Target: a bacterial peptidase S24/S26A/S26B/S26C domain-containing protein.

Target sequence: MRVNYSYFIKNIINNKDITVFSDENTTSMNPFIVGKVKLIVSNCRMSDLKIGDICVIIFDTGELVCHRIIFCSENQIVTKGDNGLHYDWATYKKDLVGKVKKIFYDSYYLDMENSRNCLLNIIMVVLSKLKITKKQYINLYQKIKNNIIFFLQKIITKLYKKSLIN

Starting minibinder sequence: MKDIEEKIKKYIDKNINLVVVNVDKKKKEFYIYFIFGGIGEAKEKFKSEEDLEKKLDEIFELIKKYGIKSLIIAIDD

Predicted complex (target, then binder):
């Protein structure tokens, strides 16, 4: 019987705050997260999460996903990549690593608990949901719409309050 | 650190999904776990906070060198 990797990893980290490093080639959170970043991730309960938060999930395969919450309840969340066309499968407590508190770039970081940034997170949920399509293939109209939304996401990203690294 | 790179080379053909580094500051040790459809592990010691930072930087460079997508570092408060 195979070991559940998410359970194994969560026991190893044992409620510690953790640092997660992302691959610079991952595009699922573009344009909000572009390139190499360092994530400070806090252990949290499902009840501590809200719509717009970014969280880290470990699947049974050991793969790590960092996506935005677009739906919350007491027992589950639904996440989506900001750049994706589809929302993720529902996530339960066992797969949740934690909530992203800070996102570090080279010269600044974003405090994801800052009230201005929390408000902008809600706007990003709205923009991200506008990219959702029921179609298997993207037509020209949808491509143009998604480019406009991507541009709006870039504008919103620039409005996040930046904190100096020091 | 040679041991860590040798283990990365051993497991890289199996596609390492995640590396987890768990630091124990009291014991001045860290444990490294390689997740690839199985679990590999290694253990290292460090002498000081400066030595720990140096060794973590070396691990980060190994992660980049071998194209490993995800790294978790867990450190006691």
């Amino acid at each position: 019987m195979r070991v559940n990797y998410s359970y194994f990893i969560k026991n190893i980290i044992n409620n510690k705050d953790i640092t997660v490093f992302s691959d610079e080639n991952t595009t699922s959170m573009n344009p909000f997260i572009v390139g190499k970043v360092k994530l400070i991730v806090s252990n949290c309960r499902m009840s501590d999460l809200k719509i717009g938060d970014i969280c880290v999930i470990i699947f049974d395969t050991g793969e790590l996903v960092c996506h935005r919450i677009i739906f919350c309840s007491e027992n589950q969340i639904v996440t989506k990549g900001d750049n994706g066309l589809h929302y993720d499968w529902a996530t339960y407590k066992k797969d949740l690593v934690g909530k992203v508190k800070k996102i570090f770039y080279d010269s600044y970081y974003l405090d994801m608990e800052n009230s201005r940034n929390c408000l902008l997170n809600i706007i990003m949920v709205v923009l991200s949901k506008l990219k959702i399509t029921k179609k298997q293939y993207i037509n020209l109209y949808q491509k143009i719409k998604n480019n406009i939304i991507f541009f709006l996401q870039k504008i919103i990203t620039k409005l996040y309050k930046k904190s100096l690294i020091n | 650190m040679k041991d860590i790179e040798e283990k990365i080379k051993k497991y890289i053909d199996k596609n390492i999904n995640l590396v987890v580094v768990n630091v124990d500051k009291k014991k001045k040790e860290f444990y490294i776990y390689f997740i690839f459809g199985g679990i590999g592990e290694a253990k290292e010691k460090f002498k000081s906070e400066e030595d720990l930072e140096k060794k973590l930087d070396e691990i980060f460079e190994l992660i980049k060198k071998y194209g490993i997508k995800s790294l978790i570092i867990a450190i006691d408060d």

Nothing was measured: all structures and effects on binding came from computational prediction.

## Design 1: Asn17 and Lys69

Changing binder asparagine 17 to threonine and lysine 69 to asparagine reduced predicted binding. Asn17, on the first strand, had hydrogen-bonded to the backbone of target Thr61, while the loop residue Lys69 had paired backbones with target Asp23. The variant could not be placed reliably, and neither substitution could be blamed alone. The starting design remained the reference.

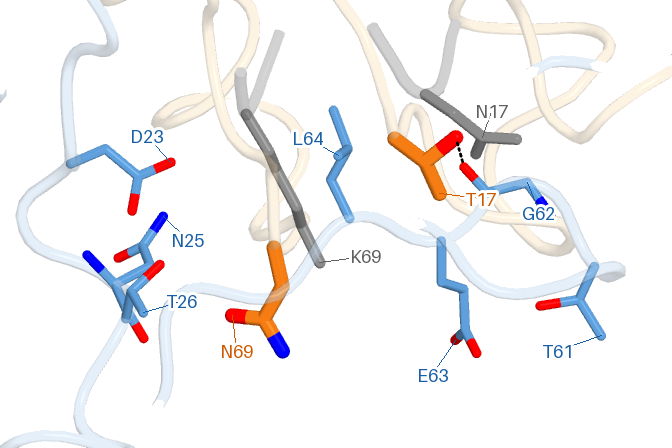
Asparagine 17 to threonine and lysine 69 to asparagine near target Thr61 and Asp23, with old side chains gray, new ones orange and target residues blue. Throughout, dashed lines are the polar contacts of just the one model drawn; some don't hold up in repeat predictions, and the text doesn't count them.

## Design 2: Ala74

With alanine 74 to valine, on the binder's fourth strand, predicted affinity rose. Alanine had rested against target Lys16, whereas valine reached target Ile13 and Ile18. A larger, branched side chain probably suited this hydrophobic patch, outweighing the loss of binder Val20's contact with target Ile9 and binder Asn22's hydrogen bond to Lys16. This design became the reference.

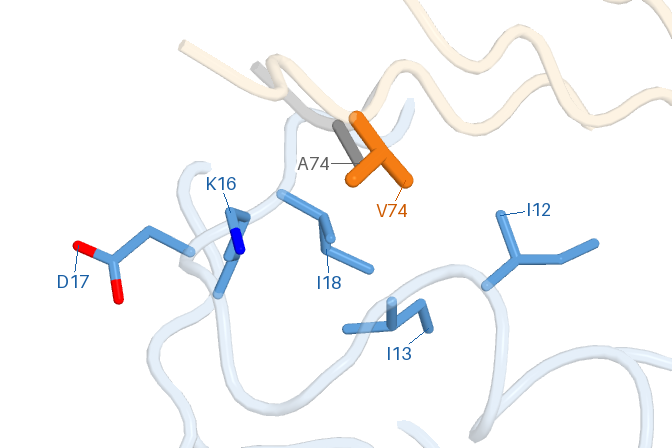
Alanine 74 to valine, with target Ile13, Lys16 and Ile18.

## Design 3: Ile39

Isoleucine 39 to methionine, on the binder's third strand, left predicted binding essentially unchanged. Isoleucine had touched target Val3, Tyr5 and Phe8. Methionine kept only Phe8, while binder Val20 regained target Ile9. A flexible nonpolar chain seemed adequate, but was not adopted.

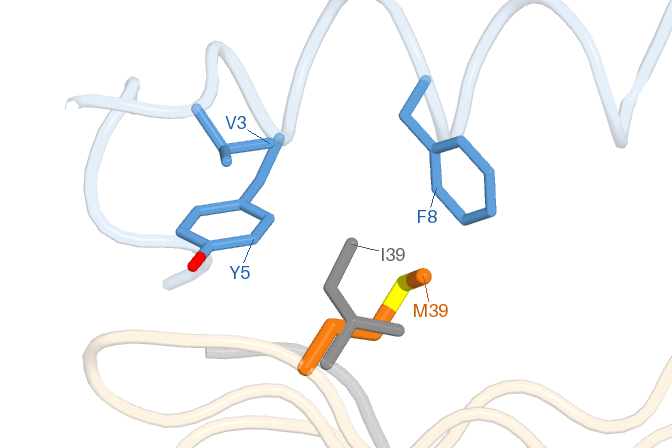
Isoleucine 39 to methionine, with target Val3, Tyr5 and Phe8.

## Design 4: Ile72

The design carrying isoleucine 72 to leucine matched the reference in silico. This fourth-strand residue stayed against target Ile18 and exchanged target Leu64 for Val20, while the binder's own Val20 gained contact with target Ile12. One hydrophobic arrangement apparently served as well as the other, and Ile72 was retained.

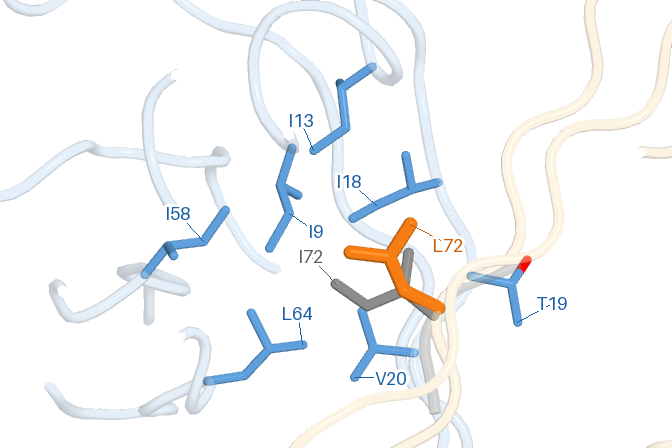
Isoleucine 72 to leucine, with target Ile18, Val20 and Leu64.

## Design 5: Ile39

Predicted affinity fell sharply with binder isoleucine 39 to histidine. No dependable complex emerged to compare with isoleucine's packing against target Val3, Tyr5 and Phe8. Since methionine had been tolerated, histidine's rigid, polar ring was probably a poor match for this largely nonpolar surface. The reference stood.

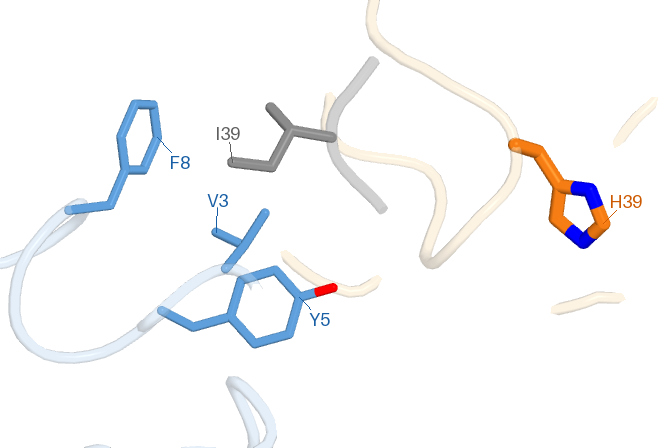
Isoleucine 39 to histidine, overlaid on the reference pose, with target Val3, Tyr5 and Phe8.

## Design 6: Ile72

Shortening binder isoleucine 72 to valine made no clear difference to predicted binding. Valine held on to target Ile18 but no longer reached Leu64. Together with the leucine result, this suggested that modest changes in aliphatic shape and size mattered little here. Isoleucine stayed.

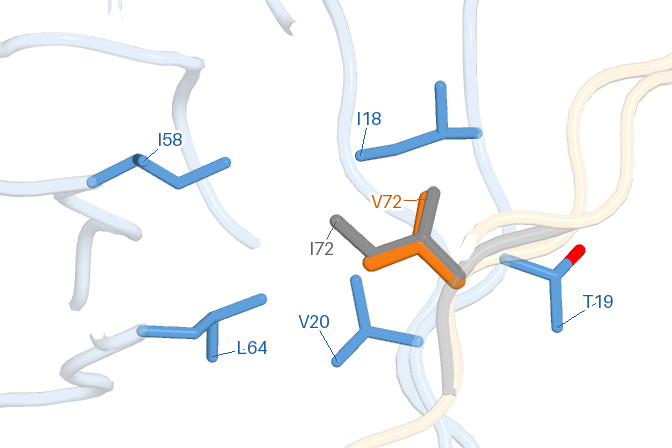
Isoleucine 72 to valine, with target Ile18 and Leu64.

## Design 7: Phe60

Phenylalanine 60 to leucine, in the binder's second helix, was predicted to boost binding. The aromatic ring had lain against target Phe21 and Lys36. Leucine touched only Phe21, and binder Val74 picked up target Lys16. The smaller side chain may have let the binder settle more comfortably, though the contacts alone did not establish why. Leu60 joined Val74 in the reference.

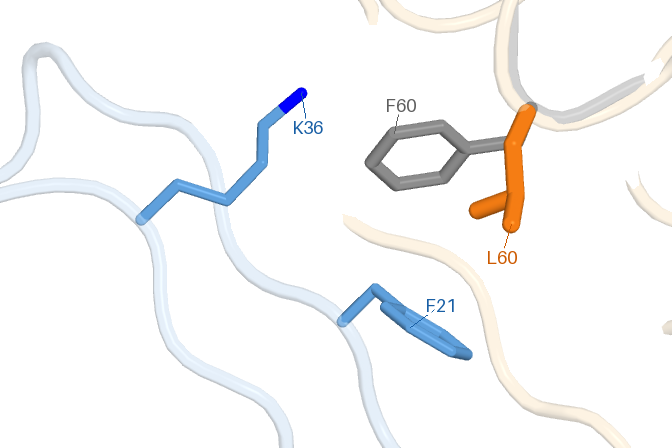
Phenylalanine 60 to leucine, with target Phe21 and Lys36.

## Design 8: Tyr33 and Lys69

Combining binder tyrosine 33 to leucine with lysine 69 to glutamine greatly reduced predicted binding, and the pair was discarded. In the reference, second-strand Tyr33 covered target Phe8 and Ile12, while Lys69 paired backbones with target Asp23 and formed a salt bridge with Glu63. The variant had no trustworthy binding geometry. Losing the ring, the charge or both could have been responsible.

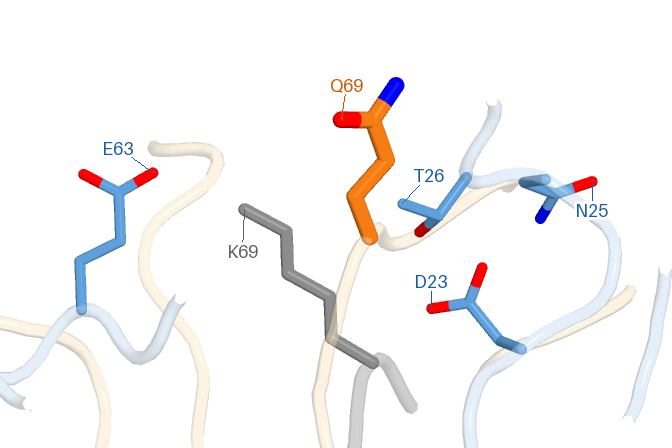
Lysine 69 to glutamine, with target Asp23 and Glu63.

## Design 9: Gly38

Glycine 38 to leucine, in a binder loop, underperformed in silico and was dropped. The backbone hydrogen bond to target Tyr5 survived, so the contacts did not explain the decline. Glycine can adopt backbone angles that strain other residues, which this loop may have needed.

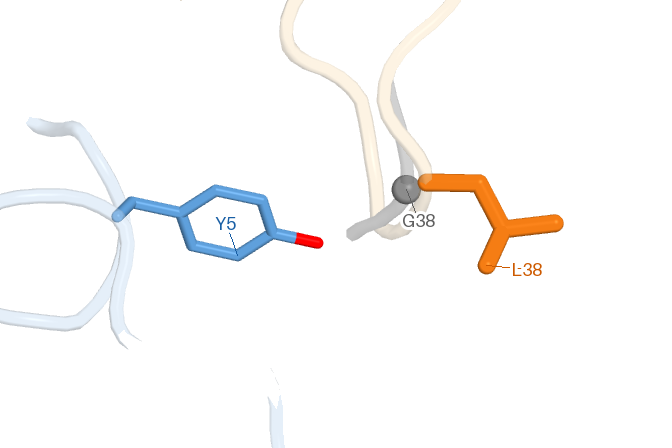
Glycine 38 to leucine, with target Tyr5.

## Design 10: Asn22 and Ile63

Predicted binding improved with binder asparagine 22 to lysine plus isoleucine 63 to valine. On the first strand, Asn22 had simply leaned on target Ile12. Lysine kept that packing and added a hydrogen bond to Ile12's backbone, a natural fit for a long chain tipped with a donor. Position 63, in the second helix, had no persistent target contact in either form. The new bond was a plausible contributor, but the substitutions were never separated, and both entered the reference.

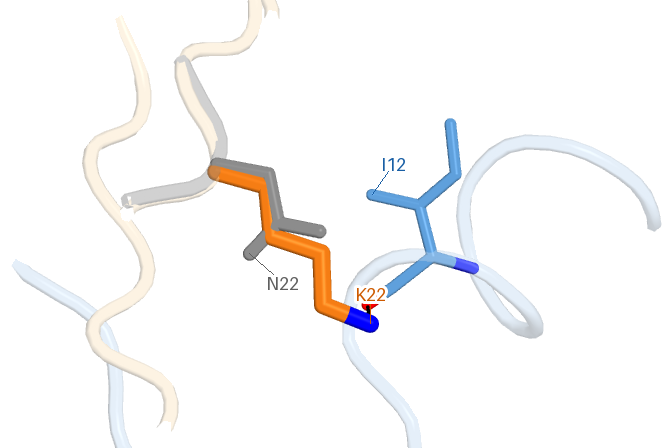
Asparagine 22 to lysine, with target Ile12.

## Design 11: Tyr33 and Ile75

Binder tyrosine 33 to methionine together with isoleucine 75 to tryptophan was predicted to diminish binding severely. Met33 kept target Ile12 but lost Phe8. On the fourth strand, Ile75 had only grazed target Lys16, whereas tryptophan met Ile18, hydrogen-bonded to Thr19 and paired backbones with Asp17.

Elsewhere, binder Gly38 and Ile39 lost target Tyr5, and binder Lys22 lost its packing on Ile12. Binder Ile35 gained target Ile9, but binder Lys64 approached the like-charged target Lys36. The new contacts apparently could not offset this wider rearrangement, and neither substitution was kept.

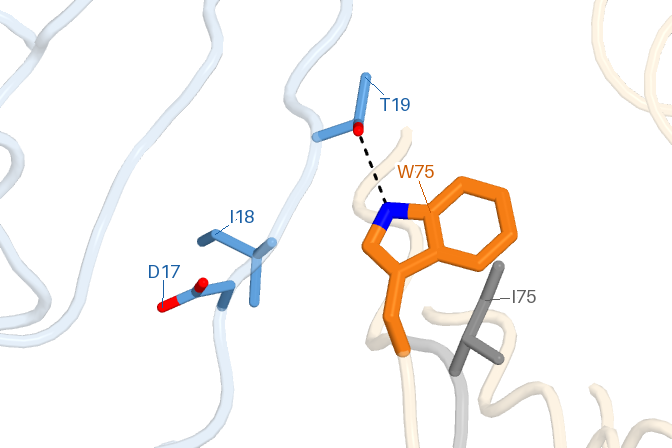
Isoleucine 75 to tryptophan, with target Asp17, Ile18 and Thr19.

## Design 12: Asn17

Predicted affinity held steady with binder asparagine 17 to lysine. The hydrogen bond to target Thr61 gave way to glancing contacts with Thr61 and Gly62, and binder Asp76 stopped packing against target Lys16. That hydrogen bond therefore seemed dispensable, although the reference kept Asn17.

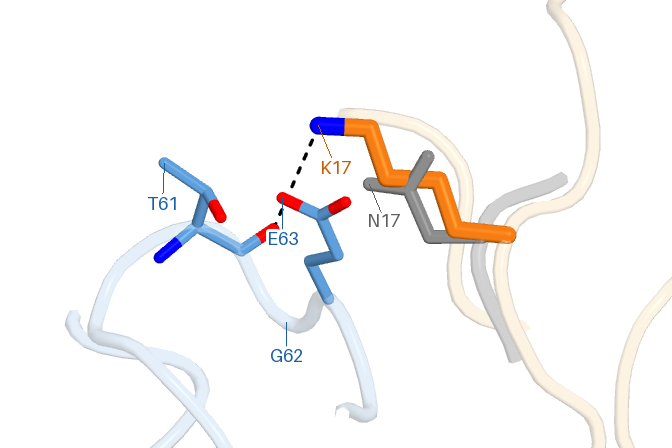
Asparagine 17 to lysine, with target Thr61 and Gly62.

## Design 13: Asp3 and Asn17

Pairing binder aspartate 3 to asparagine with asparagine 17 to lysine also left predicted binding about level. Position 3, in the first helix, made no lasting target contact before or after. Lys17 gave up the hydrogen bond and brushed target Thr61, Gly62 and Glu63, while binder Leu18 and Asp76 lost their packing on target Ile9 and Lys16, respectively. Removing the charge at position 3 seemed to add nothing, and the reference stayed.

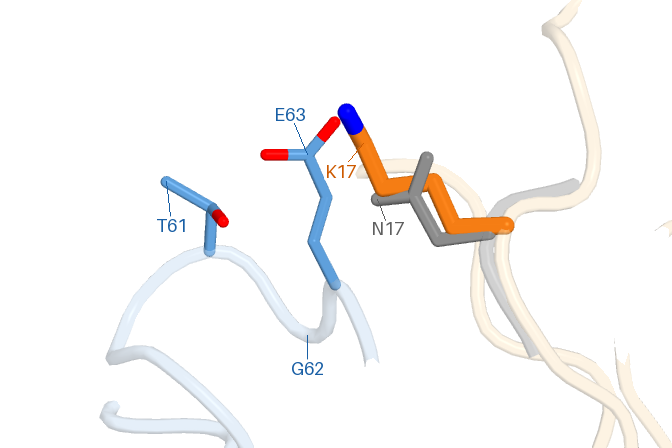
Asparagine 17 to lysine, with target Thr61, Gly62 and Glu63.

## Design 14: Val20

Valine 20 to glutamate, on the binder's first strand, caused a steep fall in predicted affinity and was rejected. Valine had only lightly touched target Ile9 and Ile12, yet the variant found no convincing pose. A carboxylate facing these isoleucines would probably shed water without gaining a polar partner, so even a lightly engaged position could be sensitive to charge.

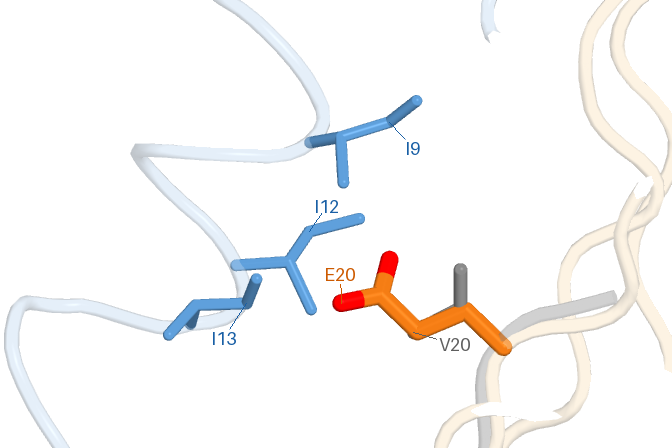
Valine 20 to glutamate, overlaid on the reference pose, with target Ile9, Ile12 and Ile13.

## Design 15: Gly38 and Ile72

The design with binder glycine 38 to lysine and isoleucine 72 to glutamate underperformed badly in silico and was set aside. Gly38 had hydrogen-bonded to target Tyr5 and Ile72 had nestled against target Ile18 and Leu64, but the variant's placement was uncertain. Both substitutions were suspect: one removed a glycine whose replacement had already been costly, and the other put charge where only aliphatic residues had been shown to fit.

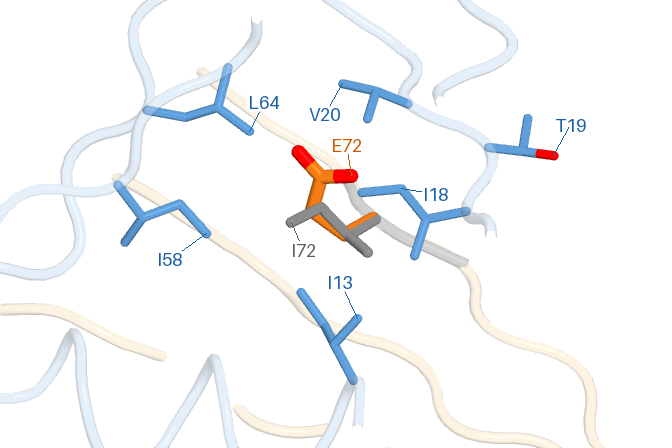
Isoleucine 72 to glutamate, overlaid on the reference pose, with target Ile18, Val20 and Leu64.

## Design 16: Leu18

Predicted binding was heavily reduced by binder leucine 18 to glutamate, which was not retained. This first-strand leucine had sat against target Ile9, and no credible complex was obtained with glutamate. As at position 20, burying a charge against a hydrophobic surface was the likely cost, though disruption of the binder's own fold was also possible.

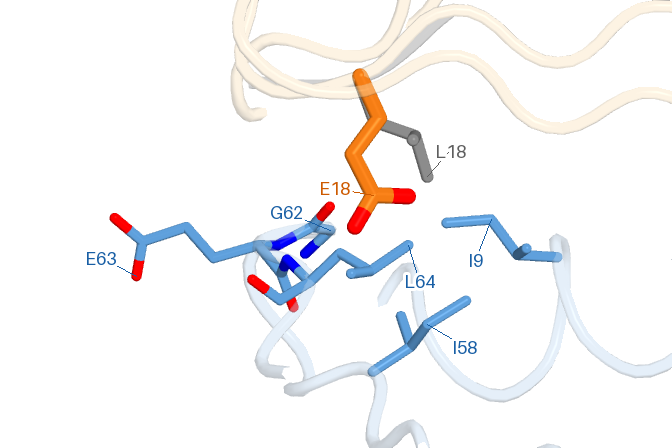
Leucine 18 to glutamate, overlaid on the reference pose, with target Ile9, Glu63 and Leu64.

## What the predictions favored

Design 10 was the best overall, carrying asparagine 22 to lysine, phenylalanine 60 to leucine, isoleucine 63 to valine and alanine 74 to valine. It far outperformed the starting design in silico, and its interface was predicted with confidence.

Final sequence: MKDIEEKIKKYIDKNINLVVVKVDKKKKEFYIYFIFGGIGEAKEKFKSEEDLEKKLDEILELVKKYGIKSLIIVIDD

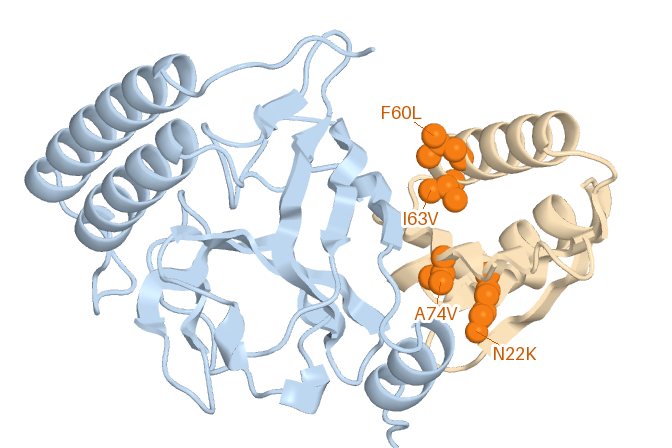
The final complex, with the target pale blue, the binder pale orange and side chains differing from the start as orange spheres.

The predictions favored a binder that paired backbones with the target and covered the neighboring hydrophobic surface. Binder Lys69, Leu71 and Ile73 made backbone hydrogen bonds to target Asp23, Phe21 and Thr19, with the Leu71 and Ile73 side chains also against Phe21. Moderate aliphatic residues were preferred nearby: valine over alanine at 74 for target Ile13 and Ile18, leucine over phenylalanine at 60 for Phe21, and isoleucine, leucine or valine at 72 for Ile18.

The target helix bearing Tyr5, Phe8, Ile9 and Ile12 was best met by binder Leu18, Val20, Tyr33, Ile35 and isoleucine or methionine at 39, with glycine at 38. Polar side chains fitted where they had partners, as with binder Lys22 at target Ile12's backbone and binder Asp76 in a salt bridge with target Lys16, while position 17 accepted asparagine or lysine.

The predictions argued against glutamate at binder positions 18 and 20, histidine at 39 and leucine at 38. They also cautioned against replacing Tyr33 or Lys69, tryptophan at 75 and charge at 72, although those changes were only tried in pairs.